# Side-chain requirements of a nanobody against a WGR domain-containing protein

The starting design is a 121-residue nanobody (VHH) that sits on an arginine-rich face of a WGR domain-containing protein from an Anaerolineae bacterium.

Target sequence: MQKVHQLSLINKDTRLPEQWEHLPKKFTSILFERVCPEKNENKFYWLAWQPTLIDDWAVVRIHGRKGGFQRVLSPTPFRSLAEAWPVIRRAIQVRVRRGYTVVGAHE

Starting nanobody: QVQLQESGGGLVQAGGSLRLSCAASRSIDDLDEMNWYRQPPGMQRELVATILSDGYIYYADSVKGRFTISRDRARNTVYLQMNSLKPEDTGVYYCNAIEDDDDLGAMYEYWGQGTQVTVSS

Structure prediction before any mutation:
Amino acid sequence: MQKVHQLSLINKDTRLPEQWEHLPKKFTSILFERVCPEKNENKFYWLAWQPTLIDDWAVVRIHGRKGGFQRVLSPTPFRSLAEAWPVIRRAIQVRVRRGYTVVGAHE
Amino acid sequence: QVQLQESGGGLVQAGGSLRLSCAASRSIDDLDEMNWYRQPPGMQRELVATILSDGYIYYADSVKGRFTISRDRARNTVYLQMNSLKPEDTGVYYCNAIEDDDDLGAMYEYWGQGTQVTVSS
Repeated sequence: MQKVHQLSLINKDTRLPEQWEHLPKKFTSILFERVCPEKNENKFYWLAWQPTLIDDWAVVRIHGRKGGFQRVLSPTPFRSLAEAWPVIRRAIQVRVRRGYTVVGAHE
Repeated sequence: QVQLQESGGGLVQAGGSLRLSCAASRSIDDLDEMNWYRQPPGMQRELVATILSDGYIYYADSVKGRFTISRDRARNTVYLQMNSLKPEDTGVYYCNAIEDDDDLGAMYEYWGQGTQVTVSS
């Protein structure tokens, strides 16, 4: 029986897309955008798994207004993509839930 | 703006326990991610534990099974319970939080000032 009475359960389209539910074989970056001219919204969100020049792989998060202001969070180092993936997956989930669209992804 | 204040550090014998607290100046329900980092003497800062707003918890391999991150929403506080402490756990422990504020269109990062943990052999 597929009976769902709660509004939170009815909104299943806010769930993480299947392609990002599991640790991918490779992941480099993903770019999200949310554009709504009516609300003067022209937002981007860049999420990456990058080596530093020296030693560490880190989660890199950059966001702001397309062609405008940018904010860069401190890189968050992890020993592996597998350990970083729940943080990356959560950031993807939040973007999807908030109506961002994927405009690019790199392995 | 969020201020984070760590407490609970100190000197402890190997095998002992400490509980660190990170008190936030605003509701931690507004924070998407809270982290504990540590900086051992002469080394770079490393992630120790993460708790996400949805309840996901991550531990570095070096502390799994010995450390527990938790939160008390009523007190706006995140804790790090550290058991079976080892000399290599020595360092300055920092609380960190990420606020993903969709209304402002920005993510904000906050750091505490740190609390010293020293584990003697």

Numbering is sequential along each chain and follows no antibody scheme. The binder's CDR2 lies against the target helix bearing Pro86 and Arg90, while CDR1 pairs with target Arg61. The acidic CDR3 reaches from the helix's Arg95 and Arg98 across the neighbouring strands. All structures and binding judgements here are computed, and none has been checked by experiment.

## 1. G105L and E109K

Binder Gly105 grazes target Lys43 and His63, while Glu109 hydrogen-bonds to the side chain and backbone of target Ser74. As a variant of the starting design, G105L with E109K is predicted to be a far weaker binder and is discarded. No reliable pose emerges. Placing a positive charge at the Ser74 contact, on an already basic surface, is a plausible cause, though neither substitution is isolated.

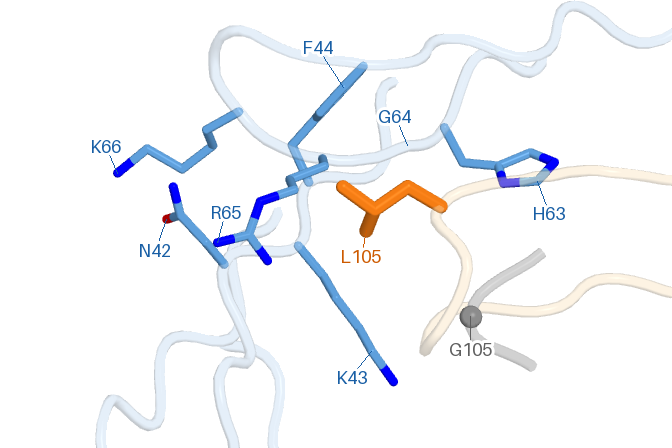
G105L beside target Lys43 and His63, with the old side chain gray, the new one orange and target residues blue. In every panel, a dashed line is a polar contact in that particular model; the text goes by what most predictions agree on, which may be fewer bonds.

## 2. Y58G and D102A

Binder Tyr58 rests against target Phe78 and Glu83, and Asp102 contacts target Arg34, Lys43 and Arg98. With Y58G and D102A swapped in, the binder ends up far weaker in prediction. Its placement becomes uncertain. Losing the aromatic ring probably leaves a gap, and losing the Arg34 salt bridge may contribute.

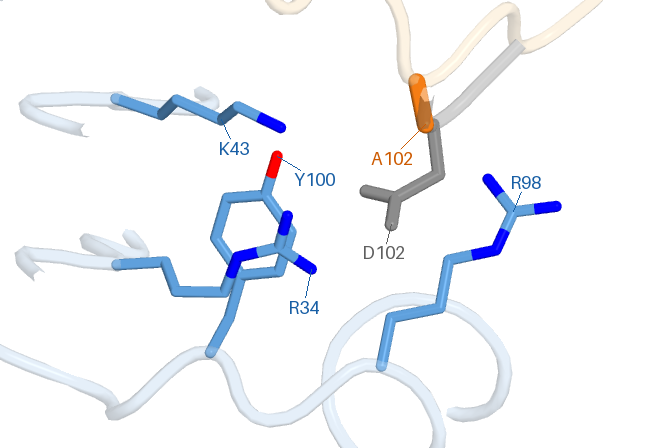
D102A beside target Arg34, Lys43 and Arg98.

## 3. Y56I and Y108L

Binder Tyr56 covers target Pro86, and Tyr108 lies against target Arg71. With Y56I and Y108L, predicted binding goes down sharply. The complex has no dependable geometry, perhaps because branched side chains cannot supply the flat faces that suit proline and arginine.

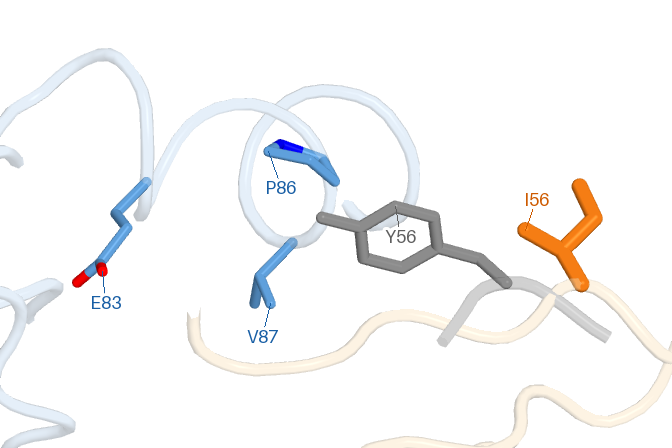
Y56I beside target Glu83, Pro86 and Val87.

## 4. I98V and L104Y

Binder Ile98 touches target Leu73, whereas Leu104 has no persistent partner. Compared with the running best, the I98V and L104Y variant is judged about equivalent in computed binding, so the starting design stays. Valine still reaches Leu73 and the tyrosine makes no steady contact, which likely explains the tolerance.

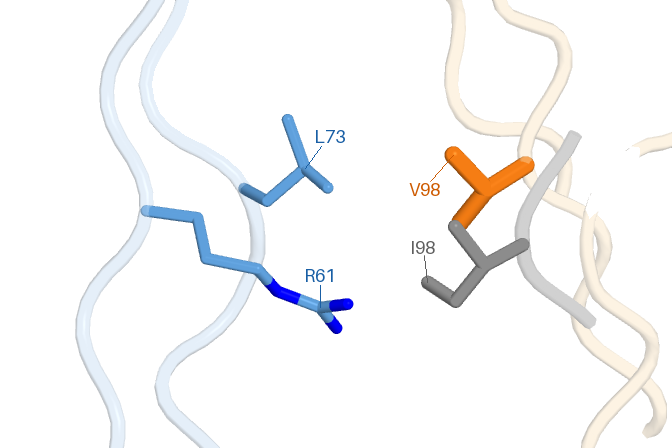
I98V beside target Arg61 and Leu73.

## 5. Y56F and G105L

Binder Tyr56 sits on target Pro86, and Gly105 skims target Lys43 and His63. The Y56F and G105L variant is expected to bind more strongly and becomes the running best.

The pose shifts, bringing Phe56 against target Arg90 and Leu105 lightly against target Lys43 and Phe69. Binder Asp32, Tyr37 and Asp54 gain contacts with target Arg98, Thr76 and Arg97, respectively, while others are lost, including binder Ser53's hydrogen bond to Arg90. Removing the hydroxyl may let the ring settle differently, though this pair cannot apportion credit.

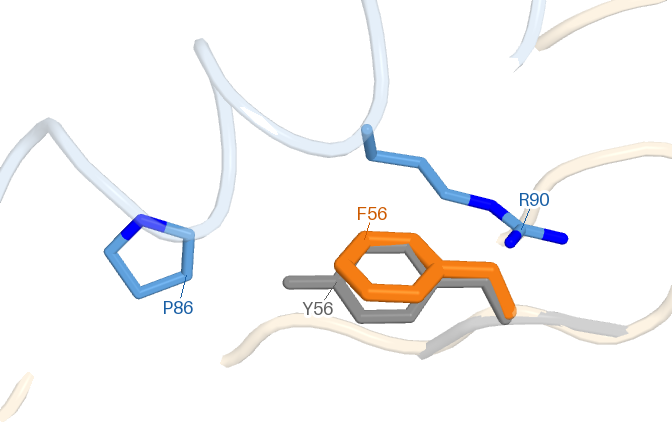
Y56F beside target Pro86 and Arg90.

## 6. D100Q and M107V

Binder Asp100 forms salt bridges with target Arg95 and Arg98, and Met107 nestles among target Tyr45, His63 and Leu73. Given D100Q and M107V, the binder is predicted to bind far worse. It finds no convincing pose. Glutamine lacks the charge for those bridges, and valine may be too short for methionine's site.

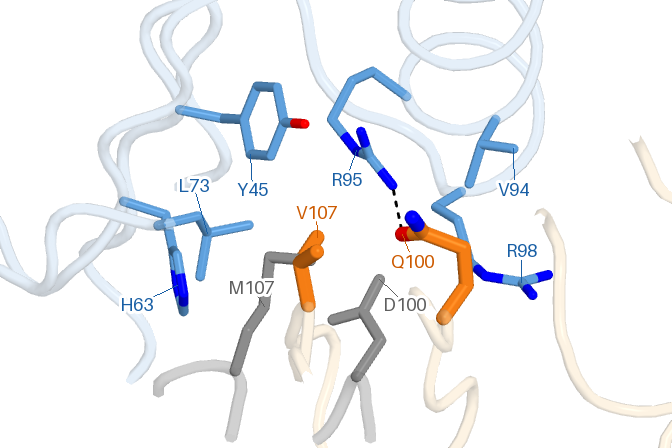
M107V and D100Q with target Tyr45, His63, Leu73, Arg95 and Arg98.

## 7. D102E and E109N

Binder Asp102 pairs with target Arg34 and makes a backbone hydrogen bond to target Lys43, while Glu109 holds target Ser74. As a variant of the running best, D102E with E109N is a much weaker predicted binder. It cannot be placed reliably. Both variants replacing Glu109 have fared badly, suggesting that its hydrogen bonds matter, although the longer acid at 102 could also fit poorly.

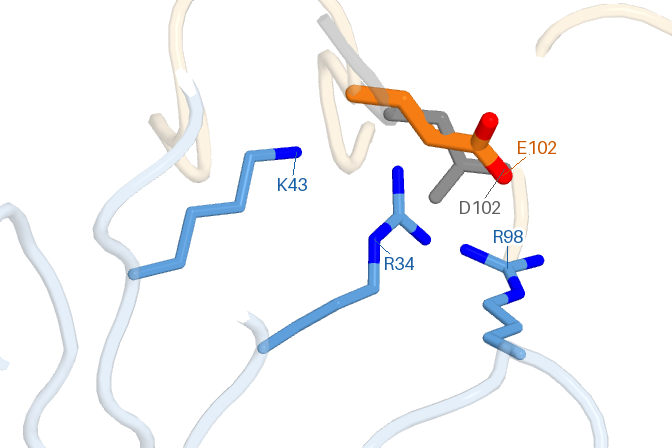
D102E beside target Arg34, Lys43 and Arg98.

## 8. D100L

Binder Asp100 offers its carboxylate to target Arg95 and Arg98. With D100L alone swapped in, the modelled binder ends up far weaker. No stable placement is predicted. Leucine is similarly branched but nonpolar, so the result points to a need for negative charge here.

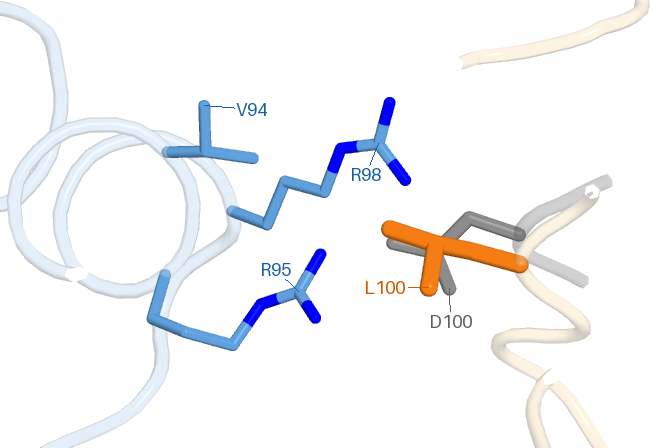
D100L beside target Val94, Arg95 and Arg98.

## 9. D100E

D100E lengthens by one methylene the binder acid that bridges target Arg95 and Arg98. Predicted binding goes up, and the substitution is carried forward. Glu100 keeps those bridges, and binder Asp102 gains one to Arg98, although binder Asp32 loses its packing there. The extra reach may allow a better arrangement of charges.

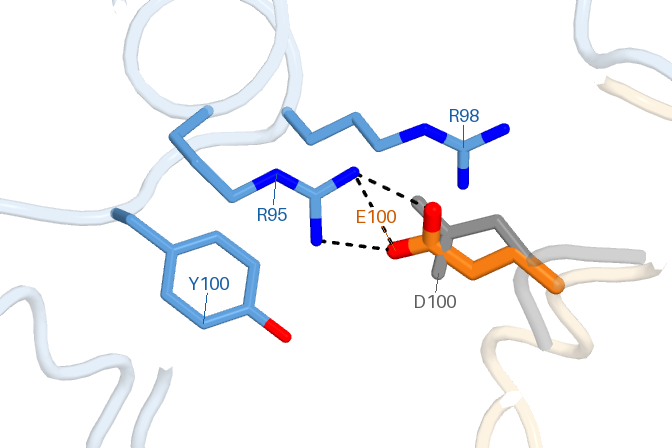
D100E beside target Arg95, Arg98 and Tyr100.

## 10. Y108V

Binder Tyr108 now only brushes target Arg71. Against the running best, the Y108V variant's computed binding is judged far worse. Its pose is unresolved. So light a contact does not explain the loss; the ring may help shape CDR3.

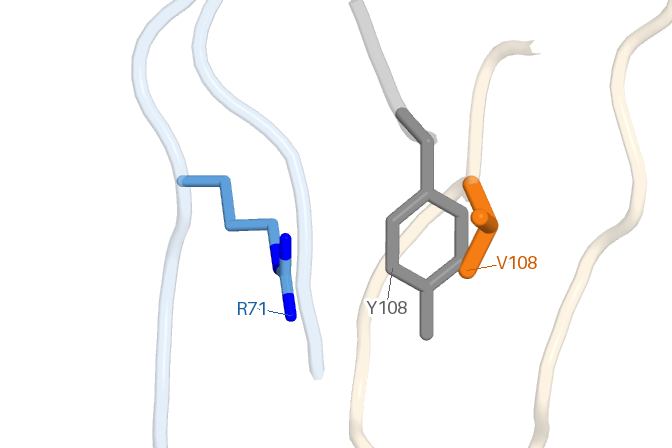
Y108V beside target Arg71.

## 11. F56L and E100T

Binder Phe56 leans on target Arg90, and Glu100 pairs with target Arg95 and Arg98. The F56L and E100T variant is expected to bind much less strongly. No trustworthy complex results. Losing the acid could suffice, as D100L suggests, and losing the ring may add to the cost.

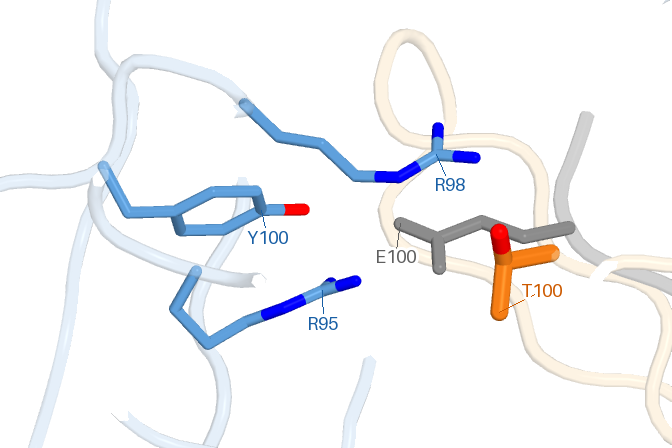
E100T beside target Arg95, Arg98 and Tyr100.

## 12. D32E and E33T

In CDR1, Asp32 forms a salt bridge with target Arg98, as Glu33 does with target Arg61. Given D32E and E33T, the binder is predicted to hold the target far less well. Its position is left undefined. Threonine cannot preserve the Arg61 bridge, a likely cause, though lengthening residue 32 may also matter.

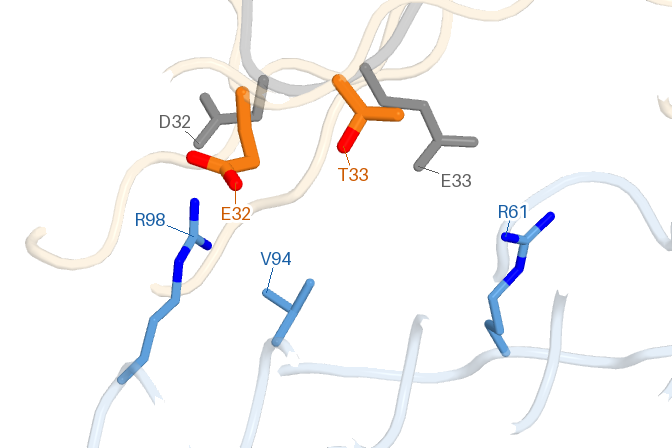
D32E and E33T with target Arg61, Val94 and Arg98.

## 13. A106E and M107I

Binder Ala106 lightly meets target His63, and Met107 occupies the target's Tyr45, His63 and Leu73 patch. As a variant of the running best, A106E with M107I is predicted to be about equally effective and is not adopted.

Isoleucine preserves the packing and the backbone hydrogen bond to His63. Glu106 pairs with target Lys43 and touches target Phe69, but binder Asp102 loses its bridge to target Arg34, so gains and losses may cancel.

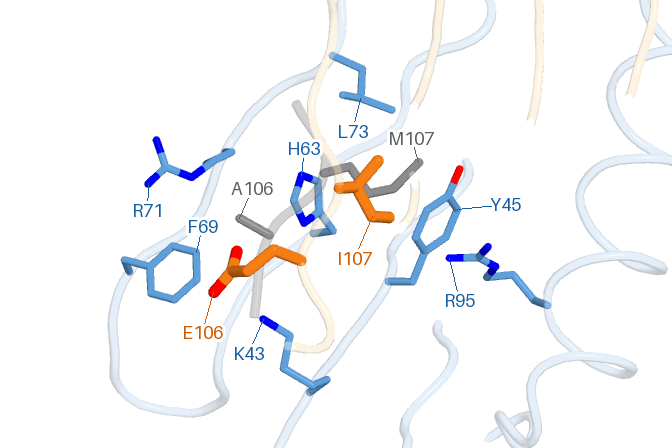
M107I and A106E with target Lys43, Tyr45, His63, Phe69 and Leu73.

## 14. E33D

Binder Glu33 reaches target Arg61 through a salt bridge. With E33D swapped in, the binder ends up much weaker in prediction. No clear pose remains. Since the charge is unchanged, the shorter reach is the probable cause.

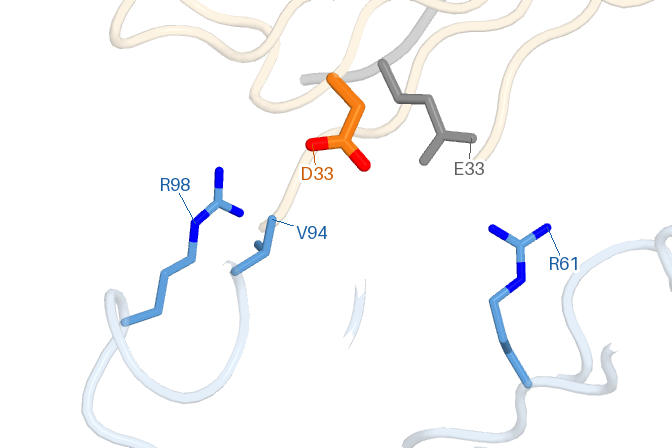
E33D beside target Arg61, Val94 and Arg98.

## 15. E100Y and M107L

Binder Glu100 bridges target Arg95 and Arg98, while Met107 lies on target Tyr45, His63 and Leu73. With E100Y and M107L, predicted binding drops steeply. The pose shifts: the new tyrosine rests against target Arg90 and Val94, and the leucine moves to target Ile10. These contacts apparently cannot replace the lost salt bridges and strand packing.

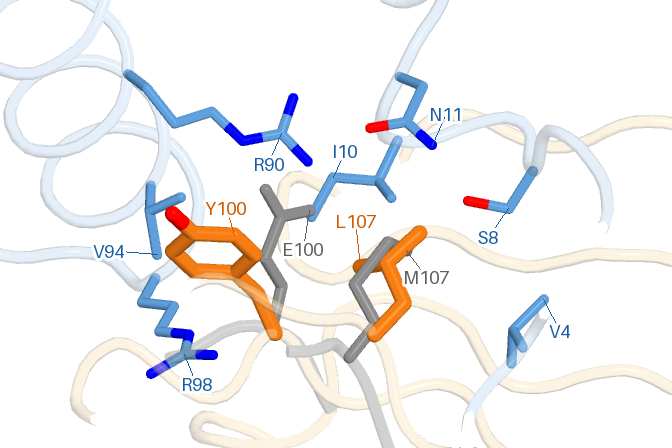
M107L and E100Y with target Ile10, Arg90, Val94 and Arg98.

## 16. L52K and E100Y

Binder Leu52 touches target Arg90, and Glu100 pairs with target Arg95 and Arg98. Set against the running best, the L52K and E100Y variant's modelled binding is judged far worse. It has no credible placement. Adding a positive charge and removing a negative one probably both disfavor this basic helix.

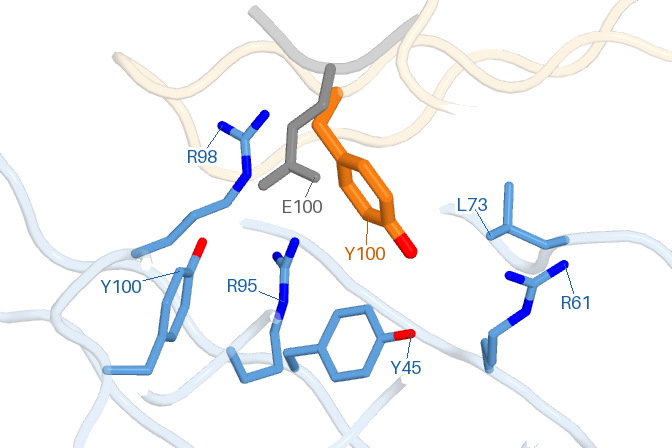
E100Y beside target Tyr45, Arg61, Arg95 and Arg98.

## 17. F56Y

Binder Phe56 lies against target Arg90, and F56Y restores its original hydroxyl. This variant is expected to bind less strongly, so phenylalanine stays. Tyrosine also meets Arg90, leaving the difference unexplained by contacts, but the isolated reversal supports a contribution from Y56F in variant 5.

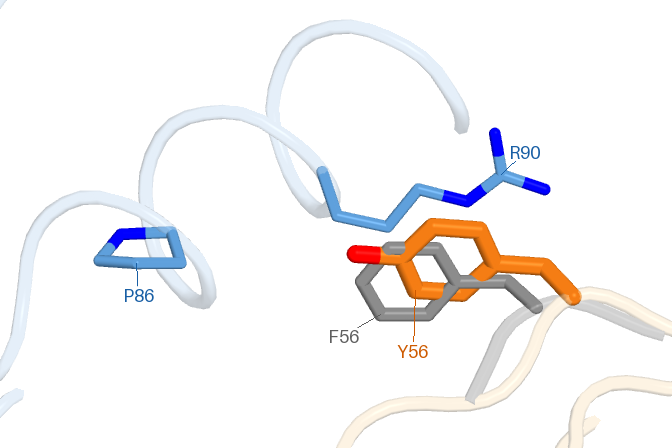
F56Y beside target Pro86 and Arg90.

## 18. L52S and L105G

Binder Leu52 rests on target Arg90, and Leu105 on target Lys43. Given L52S and L105G, the binder is predicted to bind better, and both substitutions are kept.

Ser52 hydrogen-bonds to Arg90, and the Gly105 backbone to target His63. Binder Glu33 gains a salt bridge to Arg90, while binder Trp111 leaves target Ser74. A small polar residue at 52 may open Arg90 to nearby acids, although the two substitutions are not separated.

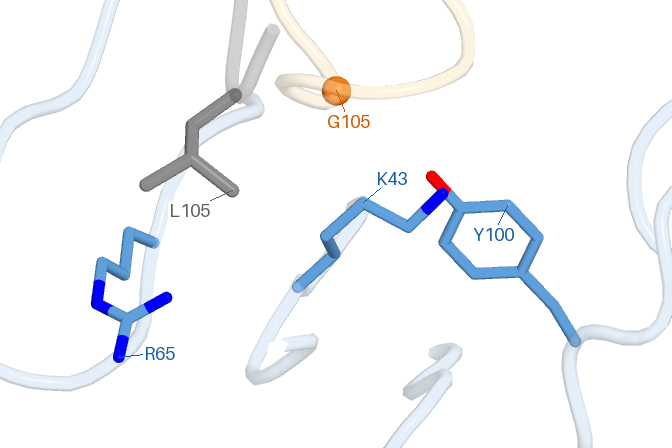
L105G beside target Lys43, Arg65 and Tyr100.

## 19. I98L and D102T

Binder Ile98 grazes target Arg61 and Leu73, and Asp102 bridges target Arg34 and Lys43. As a variant of the running best, I98L with D102T is predicted to bind about equally well and is not adopted.

Leu98 settles against Leu73, while Thr102 keeps the backbone hydrogen bond to Lys43 and touches target Arg98. This packing may offset losing the bridges at 102, along with binder Glu33's link to Arg61 and Gly105's to target His63.

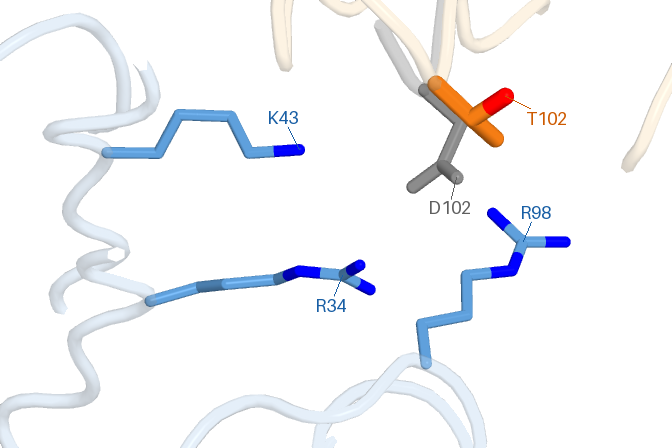
D102T beside target Arg34, Lys43 and Arg98.

## The final design and what the target favors

The overall best is variant 18, which differs from the start by L52S, Y56F and D100E, position 105 having returned to glycine. It is predicted to bind far better than the starting design, with a confidently modelled interface.

Final nanobody: QVQLQESGGGLVQAGGSLRLSCAASRSIDDLDEMNWYRQPPGMQRELVATISSDGFIYYADSVKGRFTISRDRARNTVYLQMNSLKPEDTGVYYCNAIEEDDDLGAMYEYWGQGTQVTVSS

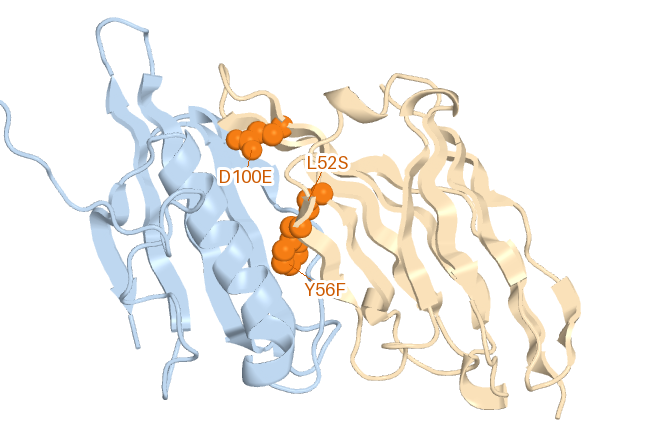
The final complex, with the target pale blue, the binder pale orange and side chains that differ from the start as orange spheres.

The predictions favor acids with enough reach to meet the target's arginines. Glutamate outperforms aspartate at binder position 33, facing target Arg61 and Arg90, and at position 100, facing target Arg95 and Arg98. Binder Asp32 and Asp54 extend this network, whereas the charge at 102 appears replaceable in at least one setting.

Along the target helix, the favored binder has phenylalanine at 56 and, on the evidence of paired substitutions, a small polar serine at 52 and tyrosine at 58. Across the strands, it has methionine or isoleucine at 107, tyrosine at 108 and glutamate at 109 to hydrogen-bond with target Ser74. Binder positions 98, 104 and 106 appear more permissive.

The predictions argue against removing the acid at 100, shortening the one at 33 or replacing Tyr108 with a branched aliphatic residue. Less directly, they also disfavor stripping the rings from CDR2 and introducing lysines opposite this positively charged surface.